Antibody variants against the bacterial phosphocarrier protein HPr

Target, phosphocarrier protein HPr: MTAQNLFEKDLTIVNQRGLHARASAKMVKLVETFEADVQVSKDGQTVGGTSIMGLMMLAASPGCCIRVCVSGQEAQAALDAISELVESGFGETD

Starting antibody Fv: VH: QITLKESGPTLVKPTQTLTLTCTFSGFSLSTTGRANSWIRQPPGKALEWLALIYRRGSKDNNPSLKSRLTVTKDTSKNQVVLTMTNMDPVDTATYYCARQKYLQGPEYWGQGTLVTVSS VL: DIQMTQSPSSLSTSVGDRVTITCRASQGIYKYLAWYQQKPGKAPKLLIYEASKLQSGVASRFSGSGSGTDFTFTISSLQPEDVATYFCQQLDDYPATFGQGTKLEIK

Modelled complex:
Amino acid sequence: MTAQNLFEKDLTIVNQRGLHARASAKMVKLVETFEADVQVSKDGQTVGGTSIMGLMMLAASPGCCIRVCVSGQEAQAALDAISELVESGFGETD
Amino acid sequence: QITLKESGPTLVKPTQTLTLTCTFSGFSLSTTGRANSWIRQPPGKALEWLALIYRRGSKDNNPSLKSRLTVTKDTSKNQVVLTMTNMDPVDTATYYCARQKYLQGPEYWGQGTLVTVSS
Amino acid sequence: DIQMTQSPSSLSTSVGDRVTITCRASQGIYKYLAWYQQKPGKAPKLLIYEASKLQSGVASRFSGSGSGTDFTFTISSLQPEDVATYFCQQLDDYPATFGQGTKLEIK
């Protein structure tokens, strides 16, 4: 059985403040614009990509790895955008 | 084909409340994860961003107009509605509704509707 | 608010010429910048997003570059149909402010 439009990627947090409130809000707002379902995992905990409080509860700090799983009609585009956002440090220059 | 159309009054008096409706065709608000925004342009002047509403109903408003602006979404009618209280002649502008992805700007625009505020 | 300073305010040049328009942001916006074309009486048209990505259906003579605070929009070879006003917009923080525009004309 082949999962349709299912993509996943491990991403490293690079901004000094990690998945704090502003960074988590950017993630949620980005996810809200795609036709895709997003889950984010760290250390055995999984939260939805549309929950600011959930993302903050992962407590991801610089150097941490998070796993992003995406499904749906725009899954590849969403994963690409999420990857760029995370790898850019959420646009934070630290 | 995705199209957007603004509708509402073209003339309002100072202090009145403006209500503009954006009607979407070619997709359903209930099934897509884009954001919808309102932008205005006074005659001969720069564009001014007003507000944005996301798929799940969260909002960002221009802080200079925050107390005057309300944006709502009616998925059953495939519409986004802008309400702006206490209109003043300086609010005379063409009002656009738009649809966008986050961080990318509006890719779909309505044709715009000119709203004139005068006594 | 993040202010966007666009230059020049107007530009007159010849068909076939290279056109360059700049925007400067009052603080770093990474690459969250869009460029629009607006013809009289019409809504803006998105040309470039994320500073350098060409919107689908837009001619390849249009391009953008830059990051941080300094951004450049280029038309490689001006065509008659490119007469319009061009605007930048930052998308990093709200309000998502626009530049004042550059009016492009043909000599």

The site on HPr took in a helix bearing R22, K26, K29, L30, E32 and T33, the loop after it at F34, nearby E74, and a second helix bearing E84, L85 and S88. Numbering is sequential along each chain, and antibody residues are marked heavy or light. All structures and outcomes here were computed rather than measured, so the predicted effects on binding may be mistaken.

At the start, heavy Y102 in CDR-H3 lay across target K26, K29, L30 and T33. Salt bridges joined heavy R56 to target E32, heavy D60 to target K29, light D92 to target R22 and K26, and light K31 and K53 to target E84.

Round 1 paired heavy T31S with heavy L103Y, and the modelled interface deteriorated. The serine brushed target E35, where threonine had held no steady contact. The tyrosine packed against target L30 and L85, whereas leucine had only grazed L85, but heavy Y102 lost its packing on target K26. The larger ring may have disturbed its neighbour.

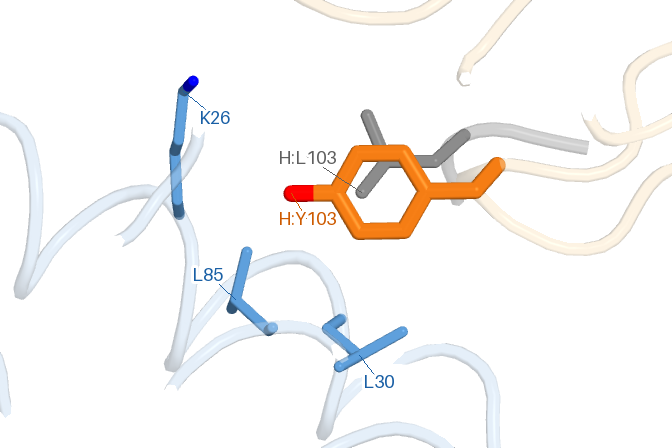
Heavy L103Y with target K26, L30 and L85, showing the old side chain in gray, the new in orange and the target residues in blue. The close-ups each come from a single predicted structure, whose polar contacts are dashed; the discussion ignores those that don't recur across predictions.

In round 2, heavy K101S left the modelled interface about the same. Lysine had rested against target T33 and F34, while serine merely skimmed T33, suggesting that this packing contributed little. The start remained the running best.

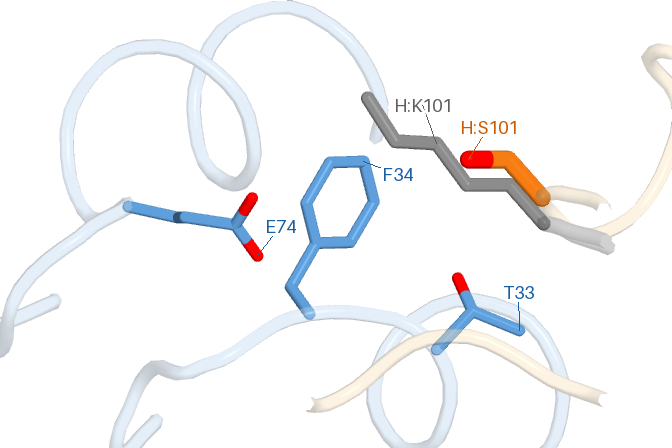
Heavy K101S with target T33, F34 and E74.

Round 3 combined heavy T31K, D60E, Q100L and K101S, and the modelled interface deteriorated sharply. Heavy D60 had paired with target K29, heavy Q100 and K101 had touched target T33, and heavy T31 had no steady partner. The variant could not be placed with confidence, so no new contacts could explain the loss.

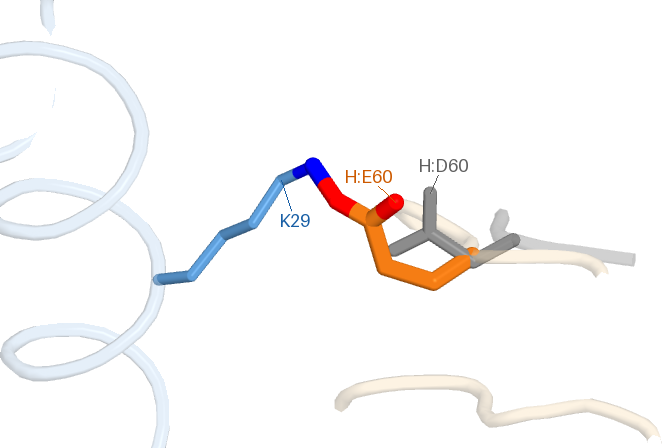
Heavy D60E with target K29.

With heavy R34Y in round 4, the modelled interface improved. This CDR-H1 arginine had hydrogen-bonded to the backbone of target T33 and formed a salt bridge with target E74. Tyrosine gave up the bridge and met T33 backbone to backbone. New packing appeared between heavy T32 and target E74, heavy R56 and target F34, and light Y32 and target K26, so the benefit probably came from how the surrounding loops settled. This became the running best.

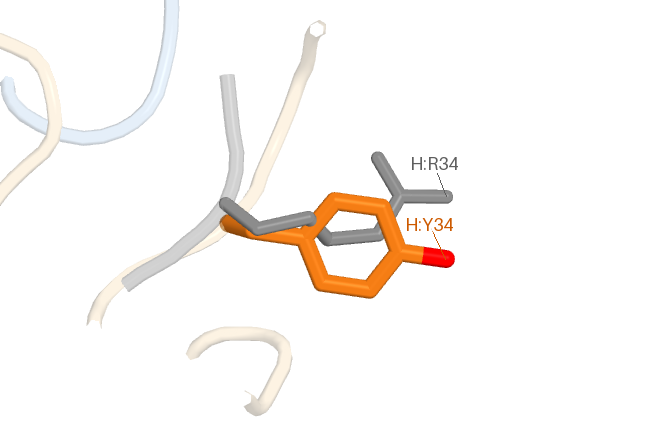
Heavy R34Y, with the old binder laid onto the new pose and no target residue close enough to draw.

Round 5 added heavy L29R and light A96L, which improved the modelled interface. Neither position, in CDR-H1 and CDR-L3 respectively, held a steady target contact before or after, so direct contacts did not explain the gain. Both swaps were carried forward with heavy R34Y.

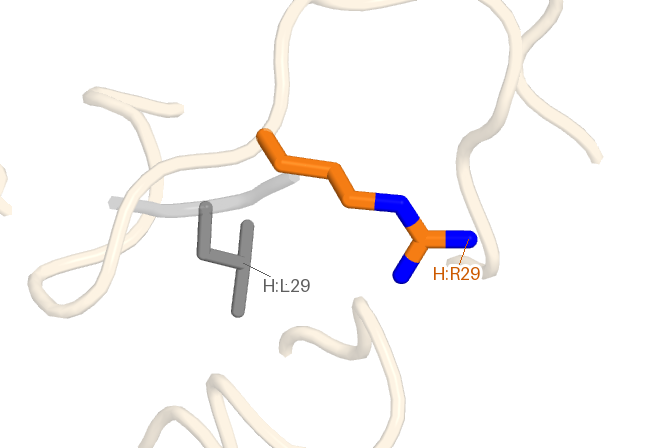
Heavy L29R, with the old binder laid onto the new pose and no target residue near enough to show.

Heavy Y102V and light Y32M came in round 6, and the modelled interface deteriorated. Heavy Y102 had covered target K26, K29 and L30 and made a backbone hydrogen bond to target T33; valine only grazed K29 and T33. The light-chain methionine packed against target K26, replacing faint contacts with target E84, L85 and S88. The pose shifted, and light Y30 left target S88. Valine was probably too short to replace a ring lying over leucine and the aliphatic stems of lysines, though neither swap was tested alone.

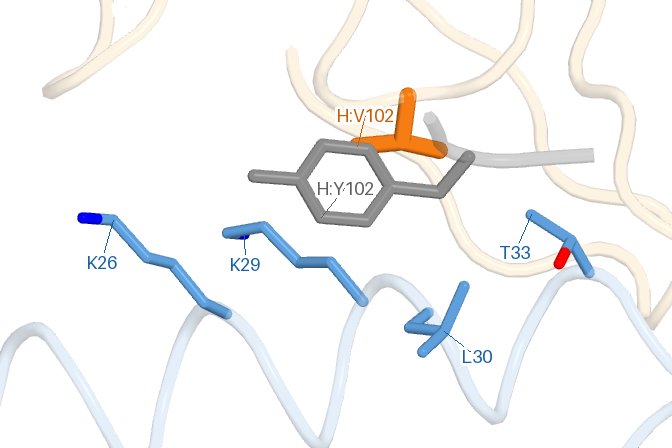
Heavy Y102V with target K26, K29, L30 and T33.

Round 7 tried heavy Q100L with heavy Y102K, and the modelled interface deteriorated greatly. Leucine lost the glutamine's faint contact with target T33. Lysine packed against target L30 and F34 and formed a salt bridge with target E84, abandoning target K26 and K29 as the pose shifted. The new charge pair apparently could not make up for what was lost.

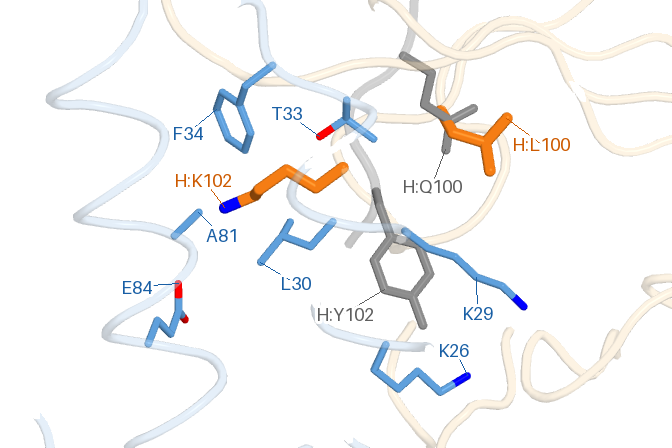
Heavy Y102K and Q100L with target K26, K29, L30, T33, F34, A81 and E84.

In round 8, heavy A35H, R55H and Y102L with light Y30E brought a large deterioration in the modelled interface. In the running best, heavy A35 had packed against target T33, and heavy R55 had lain along target E32, F34 and E35, hydrogen-bonding to the backbone there. Both histidines only brushed E32. The antibody took a different pose, with heavy L102 on target V28, K29 and I52, and light position 30 trading target E84 and S88 for a salt bridge to target R22. No single swap could be blamed.

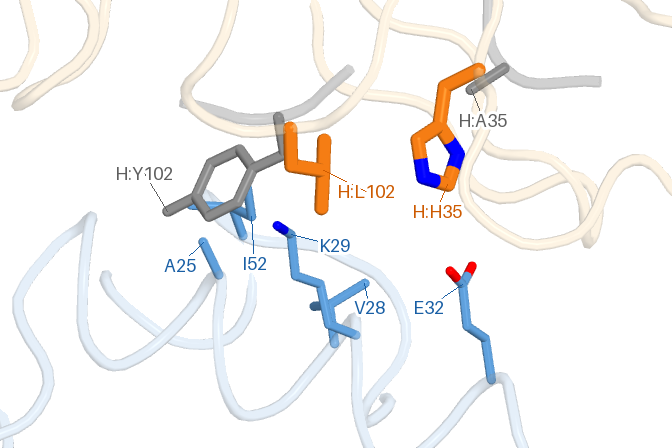
Heavy Y102L and A35H with target A25, V28, K29, E32 and I52, the old binder laid onto the new pose.

Round 9 took heavy Q100L alone, and the modelled interface deteriorated. Both side chains scarcely reached target T33, and heavy Y102 even gained packing there, so the contacts gave no explanation. A polar residue may better support the base of CDR-H3, and this swap may have contributed to the losses in rounds 3 and 7.

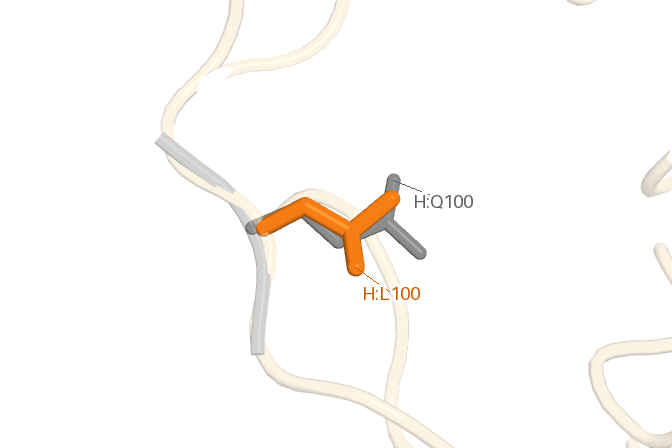
Heavy Q100L, with no target residue close enough to draw.

Under heavy Y54N in round 10, the modelled interface deteriorated. The CDR-H2 tyrosine had packed against target K29, E32 and T33, and asparagine no longer reached K29. Heavy R55 lost its backbone hydrogen bond with target E32, although heavy R56 gained contacts at target F34 and E35. The ring's reach along the helix seemed to matter.

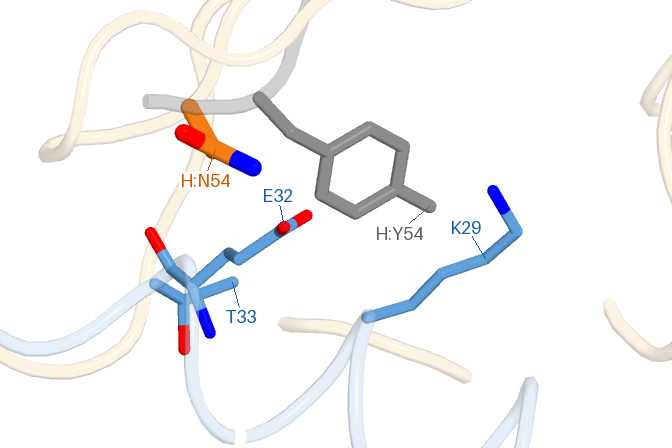
Heavy Y54N with target K29, E32 and T33.

Round 11 was heavy D60G, and the modelled interface deteriorated. The aspartate's salt bridge to target K29 disappeared, and glycine put nothing in its place. Lost charge complementarity was the simplest reading, though glycine may also have loosened CDR-H2.

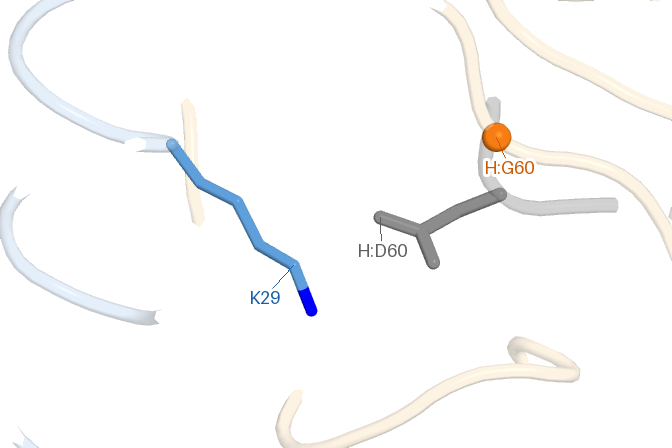
Heavy D60G with target K29.

When round 12 combined heavy R55F, K101Q and Q104D with light Y30H, the modelled interface deteriorated. Phenylalanine kept the backbone hydrogen bond with target E32 but lost the arginine's bond to the backbone of target F34. Heavy Q101 lost the lysine's packing and its salt bridge to target E74, and heavy D104 lost faint contacts with target F34 and A81. Light position 30 moved from target E84 and S88 to target G91 and E92. The lost polar contacts may have outweighed new ones made by light Y32 and K53.

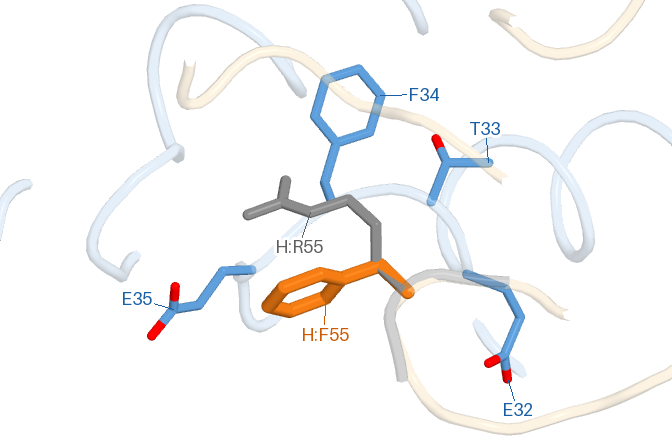
Heavy R55F with target E32, T33, F34 and E35, the old binder laid onto the new pose.

Round 13 brought heavy S28G, Q100R and Y102I with light Y30R, and the modelled interface deteriorated severely. Heavy S28 and Q100 had hardly touched HPr, whereas heavy Y102 had engaged the first helix and light Y30 the second. Removing both rings was a plausible cause, but there was no reliable pose to check this against.

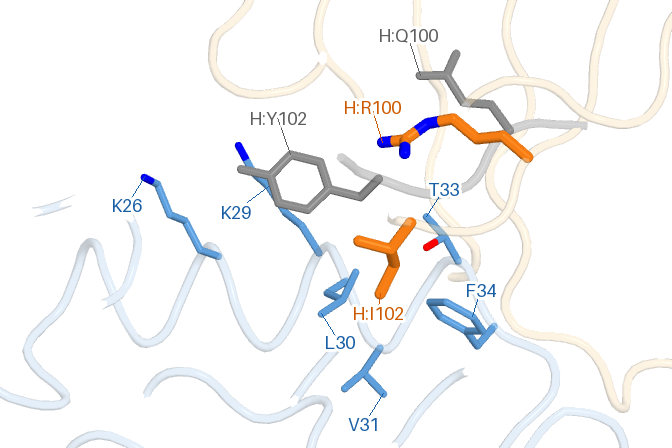
Heavy Y102I and Q100R with target K26, K29, L30, V31, T33 and F34, the variant laid onto the earlier design's pose.

Heavy K101Q and Q104P, in round 14, made the modelled interface deteriorate steeply. Lysine had contacted target T33, F34 and E74, while heavy Q104 had grazed target F34 and A81. No dependable pose emerged. Since serine had been tolerated at heavy 101, albeit in the starting design, the proline may have distorted CDR-H3.

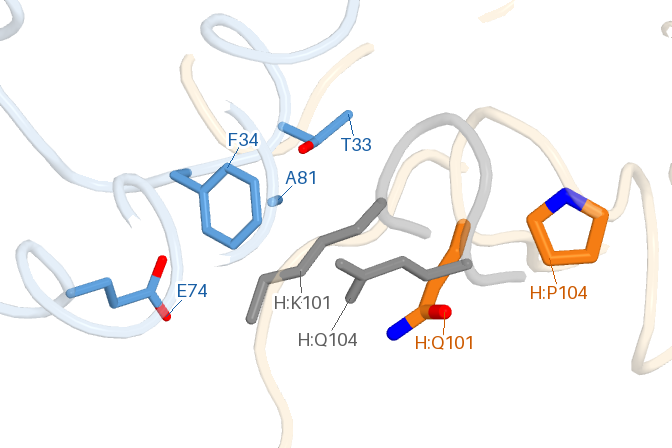
Heavy K101Q and Q104P with target T33, F34, E74 and A81.

Round 15 combined heavy A35N, N36D, Q100D and K101R, and the modelled interface improved. Asparagine kept alanine's packing against target T33 and added a hydrogen bond to it, while heavy D36, D100 and R101 held no steady target contacts. Target E74, formerly paired with heavy K101, now had a hydrogen bond from heavy T32 and a salt bridge with heavy R55. Heavy Y54 lost its packing on target T33, heavy R55 its backbone bond with target E32, and heavy D60 its bridge to target K29. The reorganised polar network may have repaid those losses, but no swap could be credited alone. All four were kept.

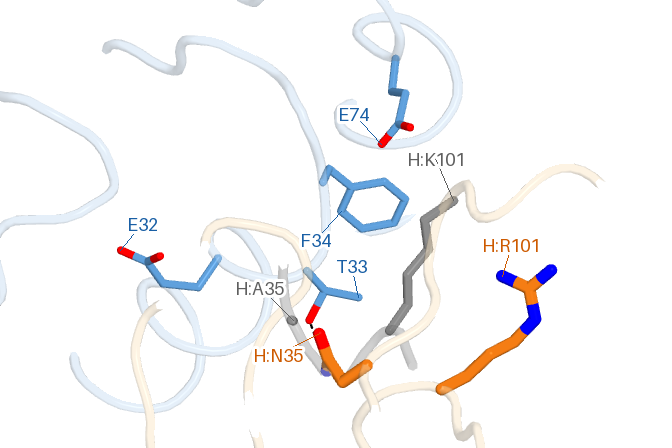
Heavy A35N and K101R with target E32, T33, F34 and E74.

That variant was the overall best, with a confidently modelled interface that had improved greatly over the start. It carried heavy L29R, R34Y, A35N, N36D, Q100D and K101R, and light A96L.

Final design: VH: QITLKESGPTLVKPTQTLTLTCTFSGFSRSTTGYNDSWIRQPPGKALEWLALIYRRGSKDNNPSLKSRLTVTKDTSKNQVVLTMTNMDPVDTATYYCARDRYLQGPEYWGQGTLVTVSS VL: DIQMTQSPSSLSTSVGDRVTITCRASQGIYKYLAWYQQKPGKAPKLLIYEASKLQSGVASRFSGSGSGTDFTFTISSLQPEDVATYFCQQLDDYPLTFGQGTKLEIK

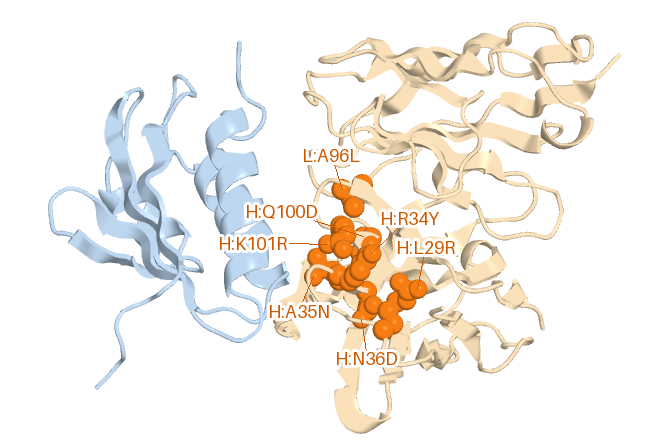
The whole final complex, with HPr in pale blue, the antibody in pale orange and the side chains that differ from the start as orange spheres.

The predictions favored aromatic rings along the first helix: heavy Y102 over target K26, K29 and L30, with heavy Y54 and light Y94 also against K29. Toward the acidic side they favored hydrogen-bonding and basic side chains, with heavy N35 at target T33, heavy T32 and R55 at target E74, heavy S58 at target E32, and heavy R56 reaching target D37. The best design also kept acidic light D92 at target R22 and K26, basic light K31 at target E84, and light Y30 on target S88 and G91, though none was tested alone.

The predictions disfavored leucine at heavy 100, asparagine at heavy 54 and glycine at heavy 60, even though the heavy D60 salt bridge was absent in the end. Every combination that replaced heavy Y102, heavy R55 or light Y30 fared worse, as did the one with proline at heavy 104. Positions with little or no target contact also mattered, probably through the shape of the loops they supported.